# Fitting a helical minibinder to a mycobacterial DUF4142 protein

The surface covered on the target, a DUF4142 domain-containing protein from Mycobacterium, is almost entirely helical. Glycines and hydrophobic side chains lie along it, interspersed with polar and charged groups. The binder, 68 residues long, meets it with two helices joined by a loop.

Target sequence: MIKQAIVGAAVVLIVTGCSPQKHASGGGTTTTTSHTQAVRGWVQLTQDHMQDLGIAMGKATFAIGSRDNAALGAACHEGHDAASFLQGHMPSPNKELTDALQASLDDFDAASHFCVAAVEDNDPNEARHAGEFMNSAEGHLTTATAIRDRIVNGPG

Starting binder sequence: SVKEKFKELEKQFFSNQRKVVKYFLKPGKVEDVSDEEAEELEKLGKEMIKSTKEVYKAQREEDKKKNQ

In silico complex, binder last:
Amino acid sequence: MIKQAIVGAAVVLIVTGCSPQKHASGGGTTTTTSHTQAVRGWVQLTQDHMQDLGIAMGKATFAIGSRDNAALGAACHEGHDAASFLQGHMPSPNKELTDALQASLDDFDAASHFCVAAVEDNDPNEARHAGEFMNSAEGHLTTATAIRDRIVNGPG
Amino acid sequence: SVKEKFKELEKQFFSNQRKVVKYFLKPGKVEDVSDEEAEELEKLGKEMIKSTKEVYKAQREEDKKKNQ
Repeated sequence: MIKQAIVGAAVVLIVTGCSPQKHASGGGTTTTTSHTQAVRGWVQLTQDHMQDLGIAMGKATFAIGSRDNAALGAACHEGHDAASFLQGHMPSPNKELTDALQASLDDFDAASHFCVAAVEDNDPNEARHAGEFMNSAEGHLTTATAIRDRIVNGPG
Repeated sequence: SVKEKFKELEKQFFSNQRKVVKYFLKPGKVEDVSDEEAEELEKLGKEMIKSTKEVYKAQREEDKKKNQ
């Protein structure tokens, strides 16, 4: 009974700051579950931007196959915008996830700038740089995805 | 289960992304892509767009049920 008044104040702060999720205590009770739920909430909050990034990569792939340089440039702009929106949600609630995903986003940003420049300049060297940064971004994204899956799907 | 479906789609996404990176690593312009490469890339791009949309549509529908 008495703990409920104190917990209520802490729960209000947690709910106000993080999302509409309830926990028995902000300070202690289910810290592993609370962390997992914070990461799940963050993943759900960012999933629209992750979808946009995946769609942009698919559009870029289609544009290369169609030999459509203007469509490729547009898709690279879409990928840049999705990465920028994801950047606006950084950091995640988990430091290890943040570090891997930040490295991926930095490489996606570089790849997107080189892609746009390669399209504008019709320049194979800038296209190669875009590919190099995309390859690095993909490696970091694979790492970030493995970290996320471990946190949200791992043993409780 | 939904987790197994997401795992399979993530594997497919990264496999497709590595194929895309391979083409970006080739020096050249989009018009230098061979007819065979062009056909594969159009197919791959459509698959990436479609499966991305399907995964996140299903996830949003599930999230709505949980959040009602």

All structures and effects on binding described here are computed, not measured. Each design is made from the best design so far and compared with it, and its replacements carry forward only where stated.

## Helix 2 near target Phe62, with helix 1 and the loop

Design 1. Is E42L/G45L predicted to bind the target better than the starting design, worse, or the same?

Result: Far worse. In the starting binder, Glu42 lies against target Phe62 and Gly65 and hydrogen-bonds to Ser66, while binder Gly45 just grazes target Gly58, Thr61 and Phe62. The variant cannot be placed reliably, so its contacts are unknown. A leucine in place of glycine may crowd the closely facing helices, although the two replacements are not tested apart.

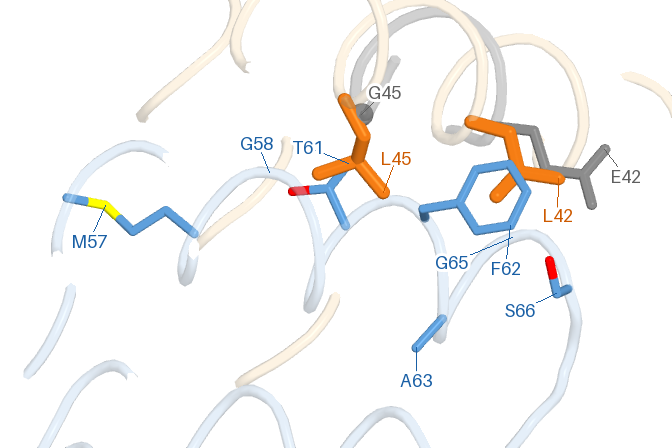
E42L/G45L laid onto the earlier design's pose near target Gly58, Thr61, Phe62 and Ser66, with old side chains gray, new ones orange and target residues blue. In every panel, a dashed line is a polar contact in that particular model; the description keeps to bonds found in a majority of the models.

Design 2. Is E10L/K46R expected to hold the target more firmly than the best design so far does?

Result: No, about as firmly. Binder Glu10, in helix 1, forms a salt bridge with target Arg148 but also sits near the negative Asp149. Leucine has neither interaction and only brushes target Thr145, so the lost attraction and lost repulsion may cancel. At binder position 46, arginine rests against target Phe62 just as lysine does.

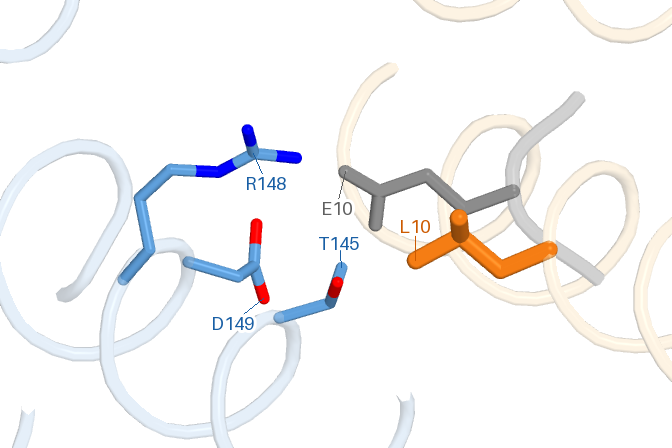
E10L beside target Thr145, Arg148 and Asp149.

Design 3. Is G28Y/G45N predicted to be deleterious to binding?

Result: Yes, deleterious. In the binder's loop, Gly28 skims target Pro124 and Ala127, whereas tyrosine leans on Ile64. Binder Asn45 presses against target Phe62, and nearby binder Glu42 loses its packing against target Phe62 and Gly65. This again suggests little room at position 45, but the loop replacement could also be responsible.

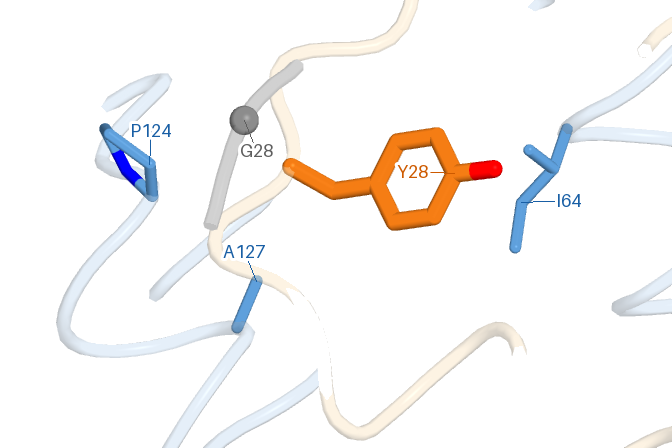
G28Y with target Ile64, Pro124 and Ala127.

Design 4. What would you expect E42Q to do to the strength of binding?

Result: Probably nothing. Like the glutamate, binder Gln42 contacts target Phe62 and Gly65 and hydrogen-bonds to Ser66. The two side chains have nearly the same shape, so the negative charge appears dispensable.

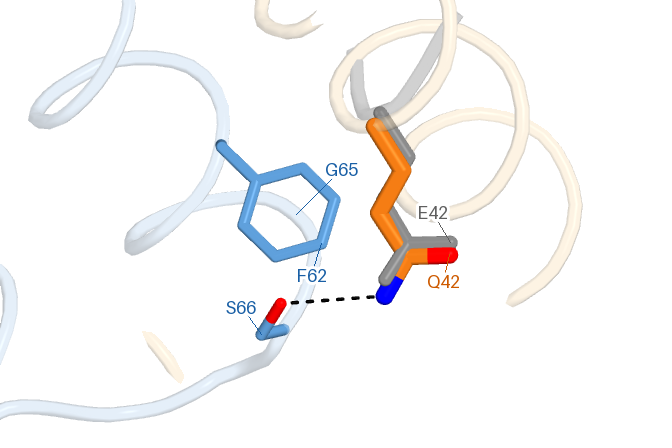
E42Q next to target Phe62, Gly65 and Ser66.

## The C-terminal stretch of helix 2

Design 5. Is modelled binding better, worse or the same with Y56Q?

Result: About the same. Binder Tyr56 lies across target Gln47 and Gln51, and glutamine keeps only Gln51. Binder Arg60 also loses its salt bridge to target Asp48 and its hydrogen bond to Gln51. New packing, of binder Gln59 against target Gln47 and binder Glu42 against target Ser66, may compensate.

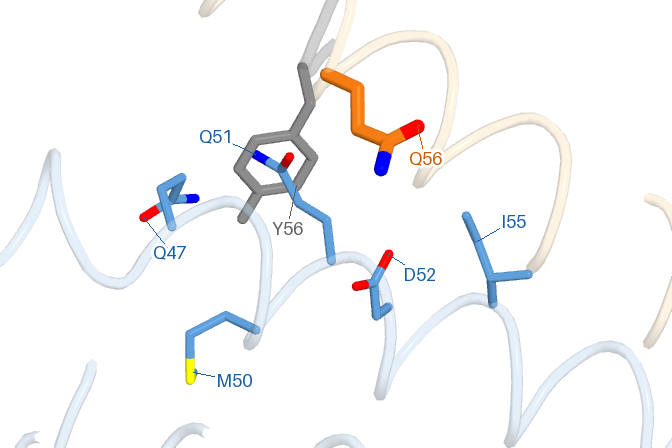
Y56Q among target Gln47, Met50 and Gln51.

Design 6. Does D63I leave the target bound more firmly in the prediction?

Result: Yes, more firmly. Binder Asp63 hydrogen-bonds to target Gln44 and Gln47. Isoleucine gives up those bonds, stays against Gln44 and reaches target Val43 and Val152. Covering these valines is plausibly worth more than polar bonds that water can also supply. Binder Ile49, Arg60 and Lys66 also gain contact with target Ile55, Gln47 and Arg40, respectively. D63I is carried forward.

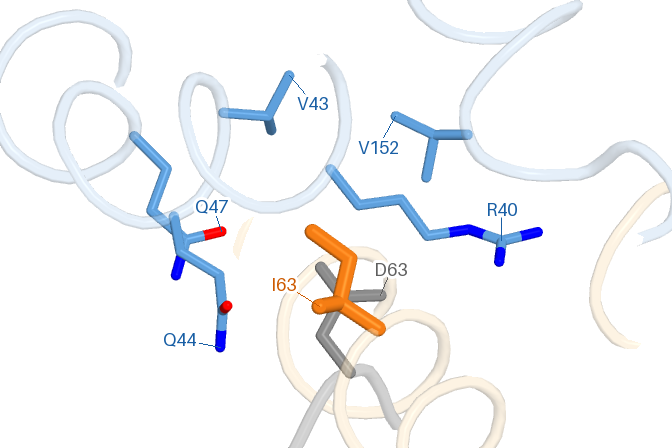
D63I, with the old binder laid onto the new pose, near target Val43, Gln44, Gln47 and Val152.

Design 7. Is Q59L deleterious to computed binding?

Result: No, it is neutral. Binder Gln59 already touches target Val43, and leucine keeps that contact while adding Arg148. The extra nonpolar contact brings no evident gain, even this close to binder Ile63.

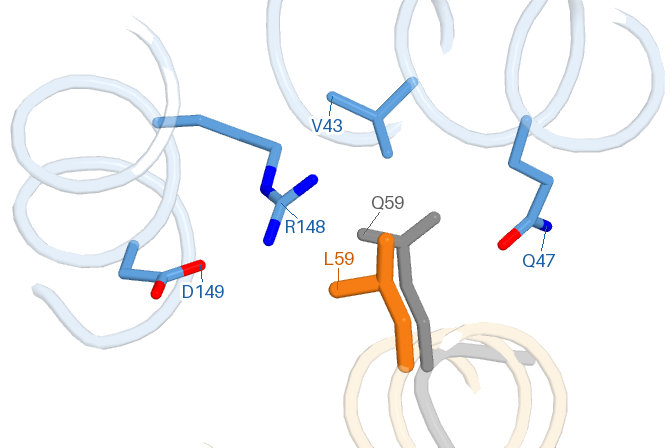
Q59L facing target Val43, Gln47 and Arg148.

## Both helices along target Met50 to Lys59

Design 8. How, if at all, should we expect Q17I to change binding strength?

Result: Probably not at all. Glutamine and isoleucine at binder position 17 both sit against target Met57 and Glu138. The replacement reaches no new partner, and hydrophobicity alone seems to add little.

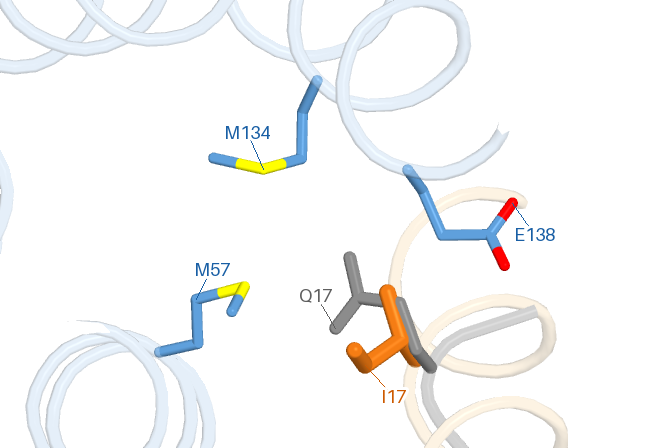
Q17I with target Met57, Met134 and Glu138.

Design 9. Is I49Q/T52M predicted to bind better than the best design so far, worse, or the same?

Result: About the same. Binder Gln49 covers target Ile55, Gly58 and Lys59, as isoleucine does. Binder Thr52 meets target Gln51 and Gly54, while the longer methionine meets only Gly54. This stretch appears to tolerate different side chains, at least in this combination.

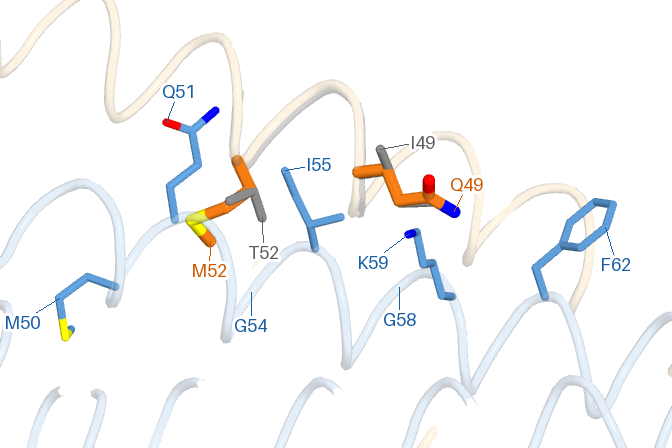
I49Q/T52M along target Gln51, Gly54, Ile55, Gly58 and Lys59.

Design 10. Is the target expected to be held more firmly with Y56H?

Result: No, just about as firmly. In the best design so far, binder Tyr56 contacts target Gln47, Met50, Gln51 and Arg148, with a hydrogen bond to the arginine. The smaller histidine ring retains Met50 and Gln51, which suggests that the other contacts contribute little.

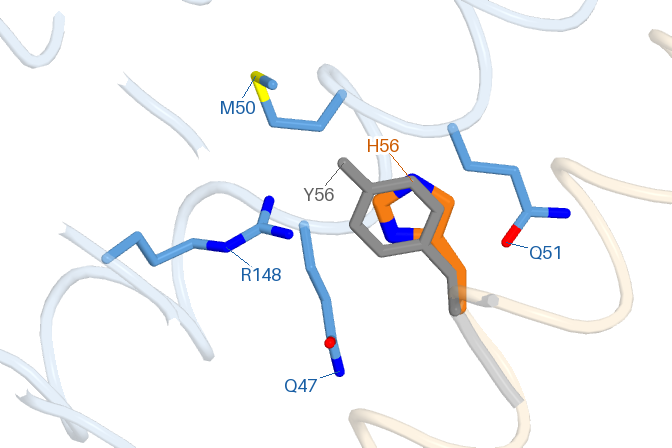
Y56H amid target Gln47, Met50, Gln51 and Arg148.

## Helix 1 toward the loop, with partners in helix 2

Design 11. Is F24M predicted to harm binding?

Result: No, it is advantageous. Binder Phe24 rests on target Ile64, whereas methionine lies against target Met134. A flexible chain may fit this hydrophobic spot better than a rigid ring, though the exchange of partners does not by itself explain the gain. F24M is carried forward with D63I.

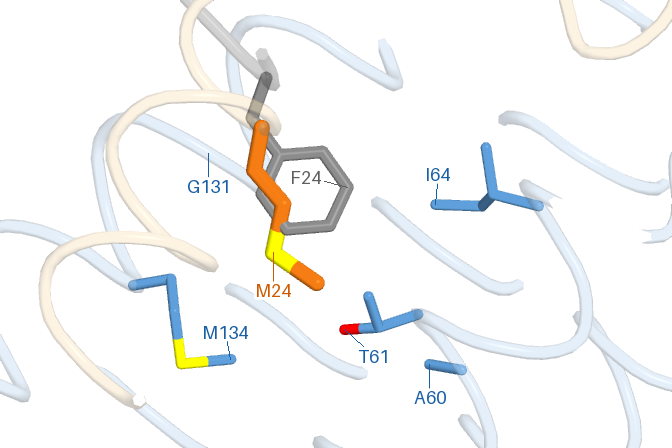
F24M near target Thr61, Ile64, Gly131 and Met134.

Design 12. What effect on binding strength would you expect from P27Q?

Result: It probably weakens binding. Neither residue at binder position 27 keeps up any contact with the target. Elsewhere, binder Leu44 leaves target Thr61 and binder Gln59 loses a hydrogen bond to target Arg148, while helix 1 gains contact with target Gly54, Asp149 and Asn153. Proline restricts the backbone, so it may help indirectly by shaping the loop.

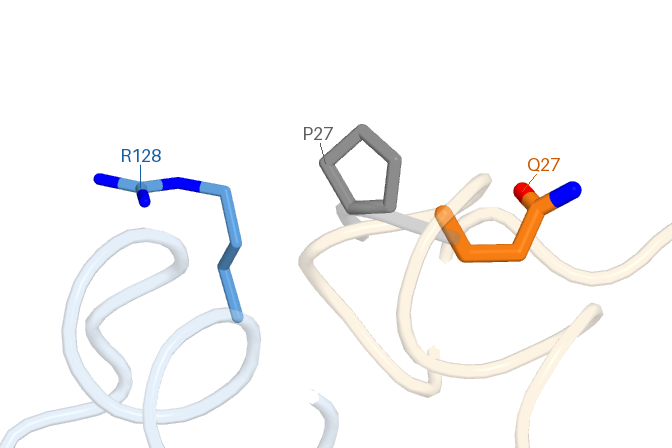
P27Q shown with target Arg128.

Design 13. Does V21S/Q59Y make predicted binding better, worse or the same?

Result: Worse. Binder Val21 nestles among target Met134, Asn135 and Glu138, but serine scarcely reaches the latter two. Binder Tyr59 keeps target Val43 and the hydrogen bond to Arg148, adds packing against Arg148 and Val152, and bonds to Asp149 in place of Gln47. Binder Phe14, Lys29 and Leu44 lose contacts. Losing the valine's packing is a plausible cause, but the tyrosine cannot be ruled out.

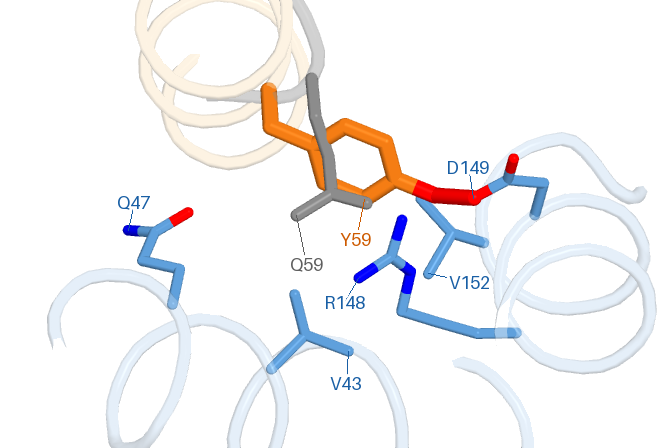
Q59Y with target Val43, Gln47, Arg148, Asp149 and Val152.

Design 14. Is Q17M/E42K expected to grip the target more firmly than the best design so far?

Result: Yes, more firmly. Binder Met17 keeps target Met57 and Glu138 and extends to Leu141, which neither glutamine nor isoleucine reaches. Binder Lys42 stays against target Phe62 and Gly65 without the hydrogen bond to Ser66, and binder Met48 gains target Gly54. The added hydrophobic reach may explain the gain, but neither replacement is tested alone. Both are carried forward with F24M/D63I.

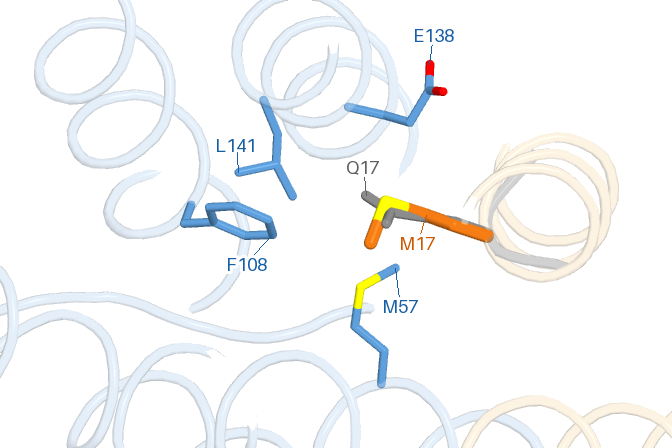
Q17M among target Met57, Phe108, Glu138 and Leu141.

## Around target Arg148 and along helix 2

Design 15. Is F6Y deleterious to modelled binding?

Result: No, it is neutral. Binder Phe6 makes only glancing contact with target Arg148 and Asp149. Tyrosine adds a hydrogen bond to Arg148, while binder Gln59 slips off target Val43. A bond at the edge of an interface competes with water and may be worth little.

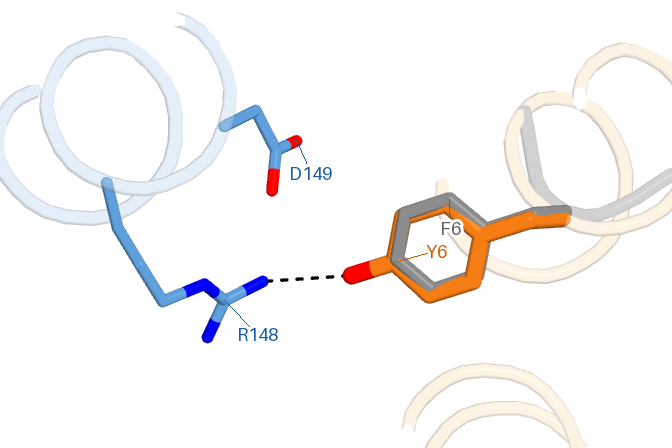
F6Y beside target Arg148 and Asp149.

Design 16. What is Y56I expected to do to the strength of binding, if anything?

Result: Probably weaken it. Binder Tyr56 spans target Met50 and Gln51, and isoleucine keeps only Gln51. Among other shifts, binder Met17 trades target Leu141 for Phe108, and binder Val30 loses target Ile64. Glutamine at position 56 also touches only Gln51 yet is neutral in an earlier background, so isoleucine's branching close to the backbone may matter more than the missing ring.

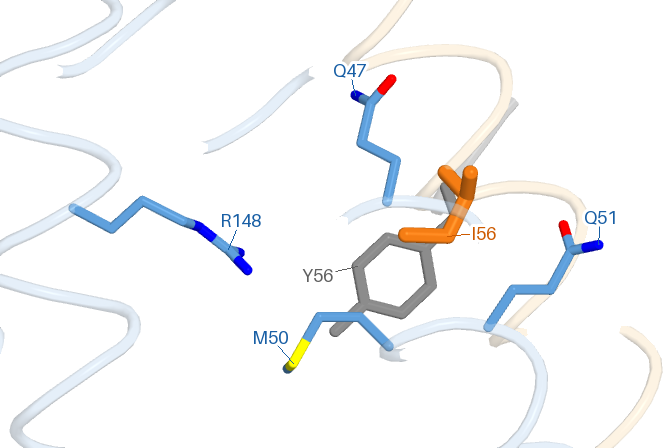
Y56I facing target Gln47, Met50, Gln51 and Arg148.

Design 17. Is computed binding better, worse or the same with F6Y/K66L?

Result: About the same. Binder Tyr6 again hydrogen-bonds to target Arg148. Binder Lys66 lies against target Val152, Asn153 and the similarly charged Arg40. Leucine removes that repulsion, keeps Arg40 and Val152, and gains a backbone hydrogen bond with Arg40, but loses Asn153. Since F6Y alone is neutral, K66L appears to add little.

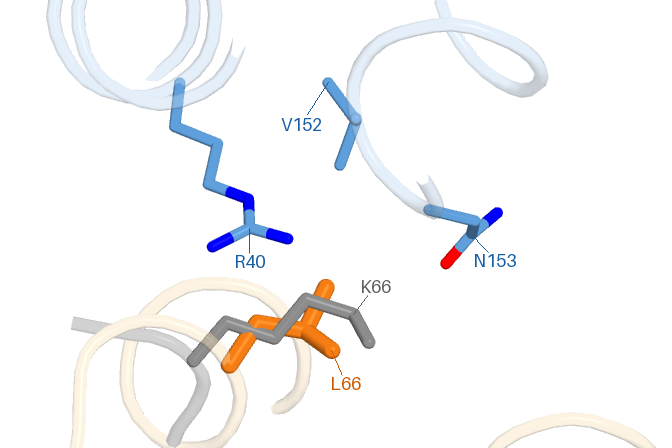
K66L next to target Arg40, Val152 and Asn153.

Design 18. Is M48F predicted to leave the target bound more firmly?

Result: No, about as firmly. Binder Met48 covers target Gly54, Met57 and Gly58, and phenylalanine keeps the first two. The binder shifts: its Glu10 loses the salt bridge with target Arg148 and the repulsion from Asp149, and touches target Leu141. Gains and losses along helix 1 seem to balance.

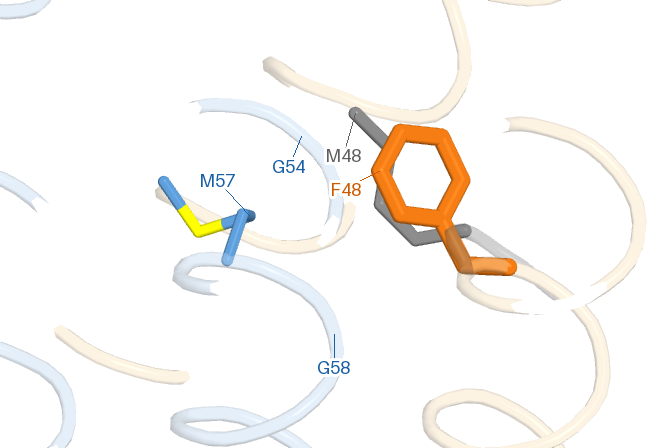
M48F over target Gly54, Met57 and Gly58.

Design 19. Is E10K expected to be deleterious to binding?

Result: No, it is neutral. Binder Glu10 touches target Thr145 and pairs with Arg148, close to the like-charged Asp149. Lysine pairs with Asp149 instead. With opposite charges side by side, the target apparently accommodates either sign.

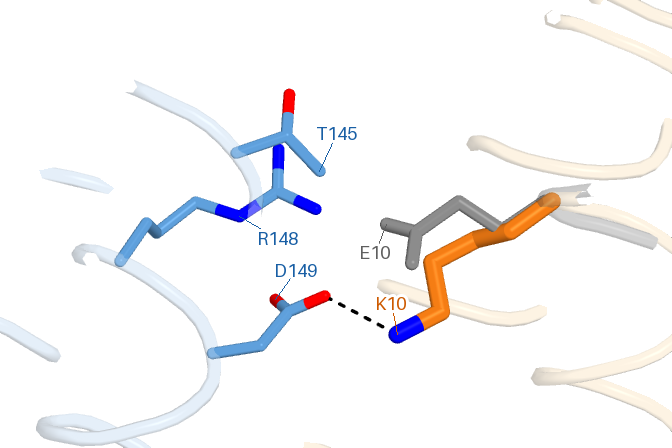
E10K with target Thr145, Arg148 and Asp149.

## The whole interface

The best design overall is design 14, which carries Q17M/F24M/E42K/D63I and is predicted to bind far better than the start, with a confidently modelled interface.

Final binder sequence: SVKEKFKELEKQFFSNMRKVVKYMLKPGKVEDVSDEEAEELKKLGKEMIKSTKEVYKAQREEIKKKNQ

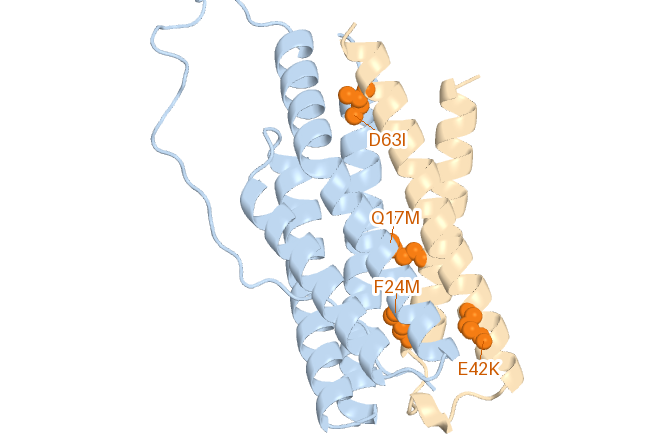
The whole final complex, with the target pale blue, the binder pale orange and the Q17M/F24M/E42K/D63I side chains as orange spheres.

The predictions favor nonpolar side chains shaped to reach the target's hydrophobic spots. The clearest cases are binder Ile63 against target Val43 and Val152, and binder Met24 against target Met134. Binder Met17, reaching target Leu141, is favored in combination with binder Lys42.

In the model, binder Phe14, Val21, Leu25, Leu41 and Met48 supply much of the remaining packing. Binder Arg18, Asp35 and Arg60 form salt bridges with target Glu138, Arg67 and Asp48, respectively, though none of the three is ever replaced. Binder position 10 accepts either charge, and position 42 accepts long polar side chains. An extra contact from position 6 or 59 brings no predicted benefit on its own.

The predictions favor avoiding isoleucine at binder position 56, where tyrosine, histidine and glutamine are all tolerated, and keeping the loop's Pro27 despite its lack of lasting target contact. They also argue against enlarging binder Gly45 or Gly28, or shrinking binder Val21 to serine, although these three cautions rest on paired replacements.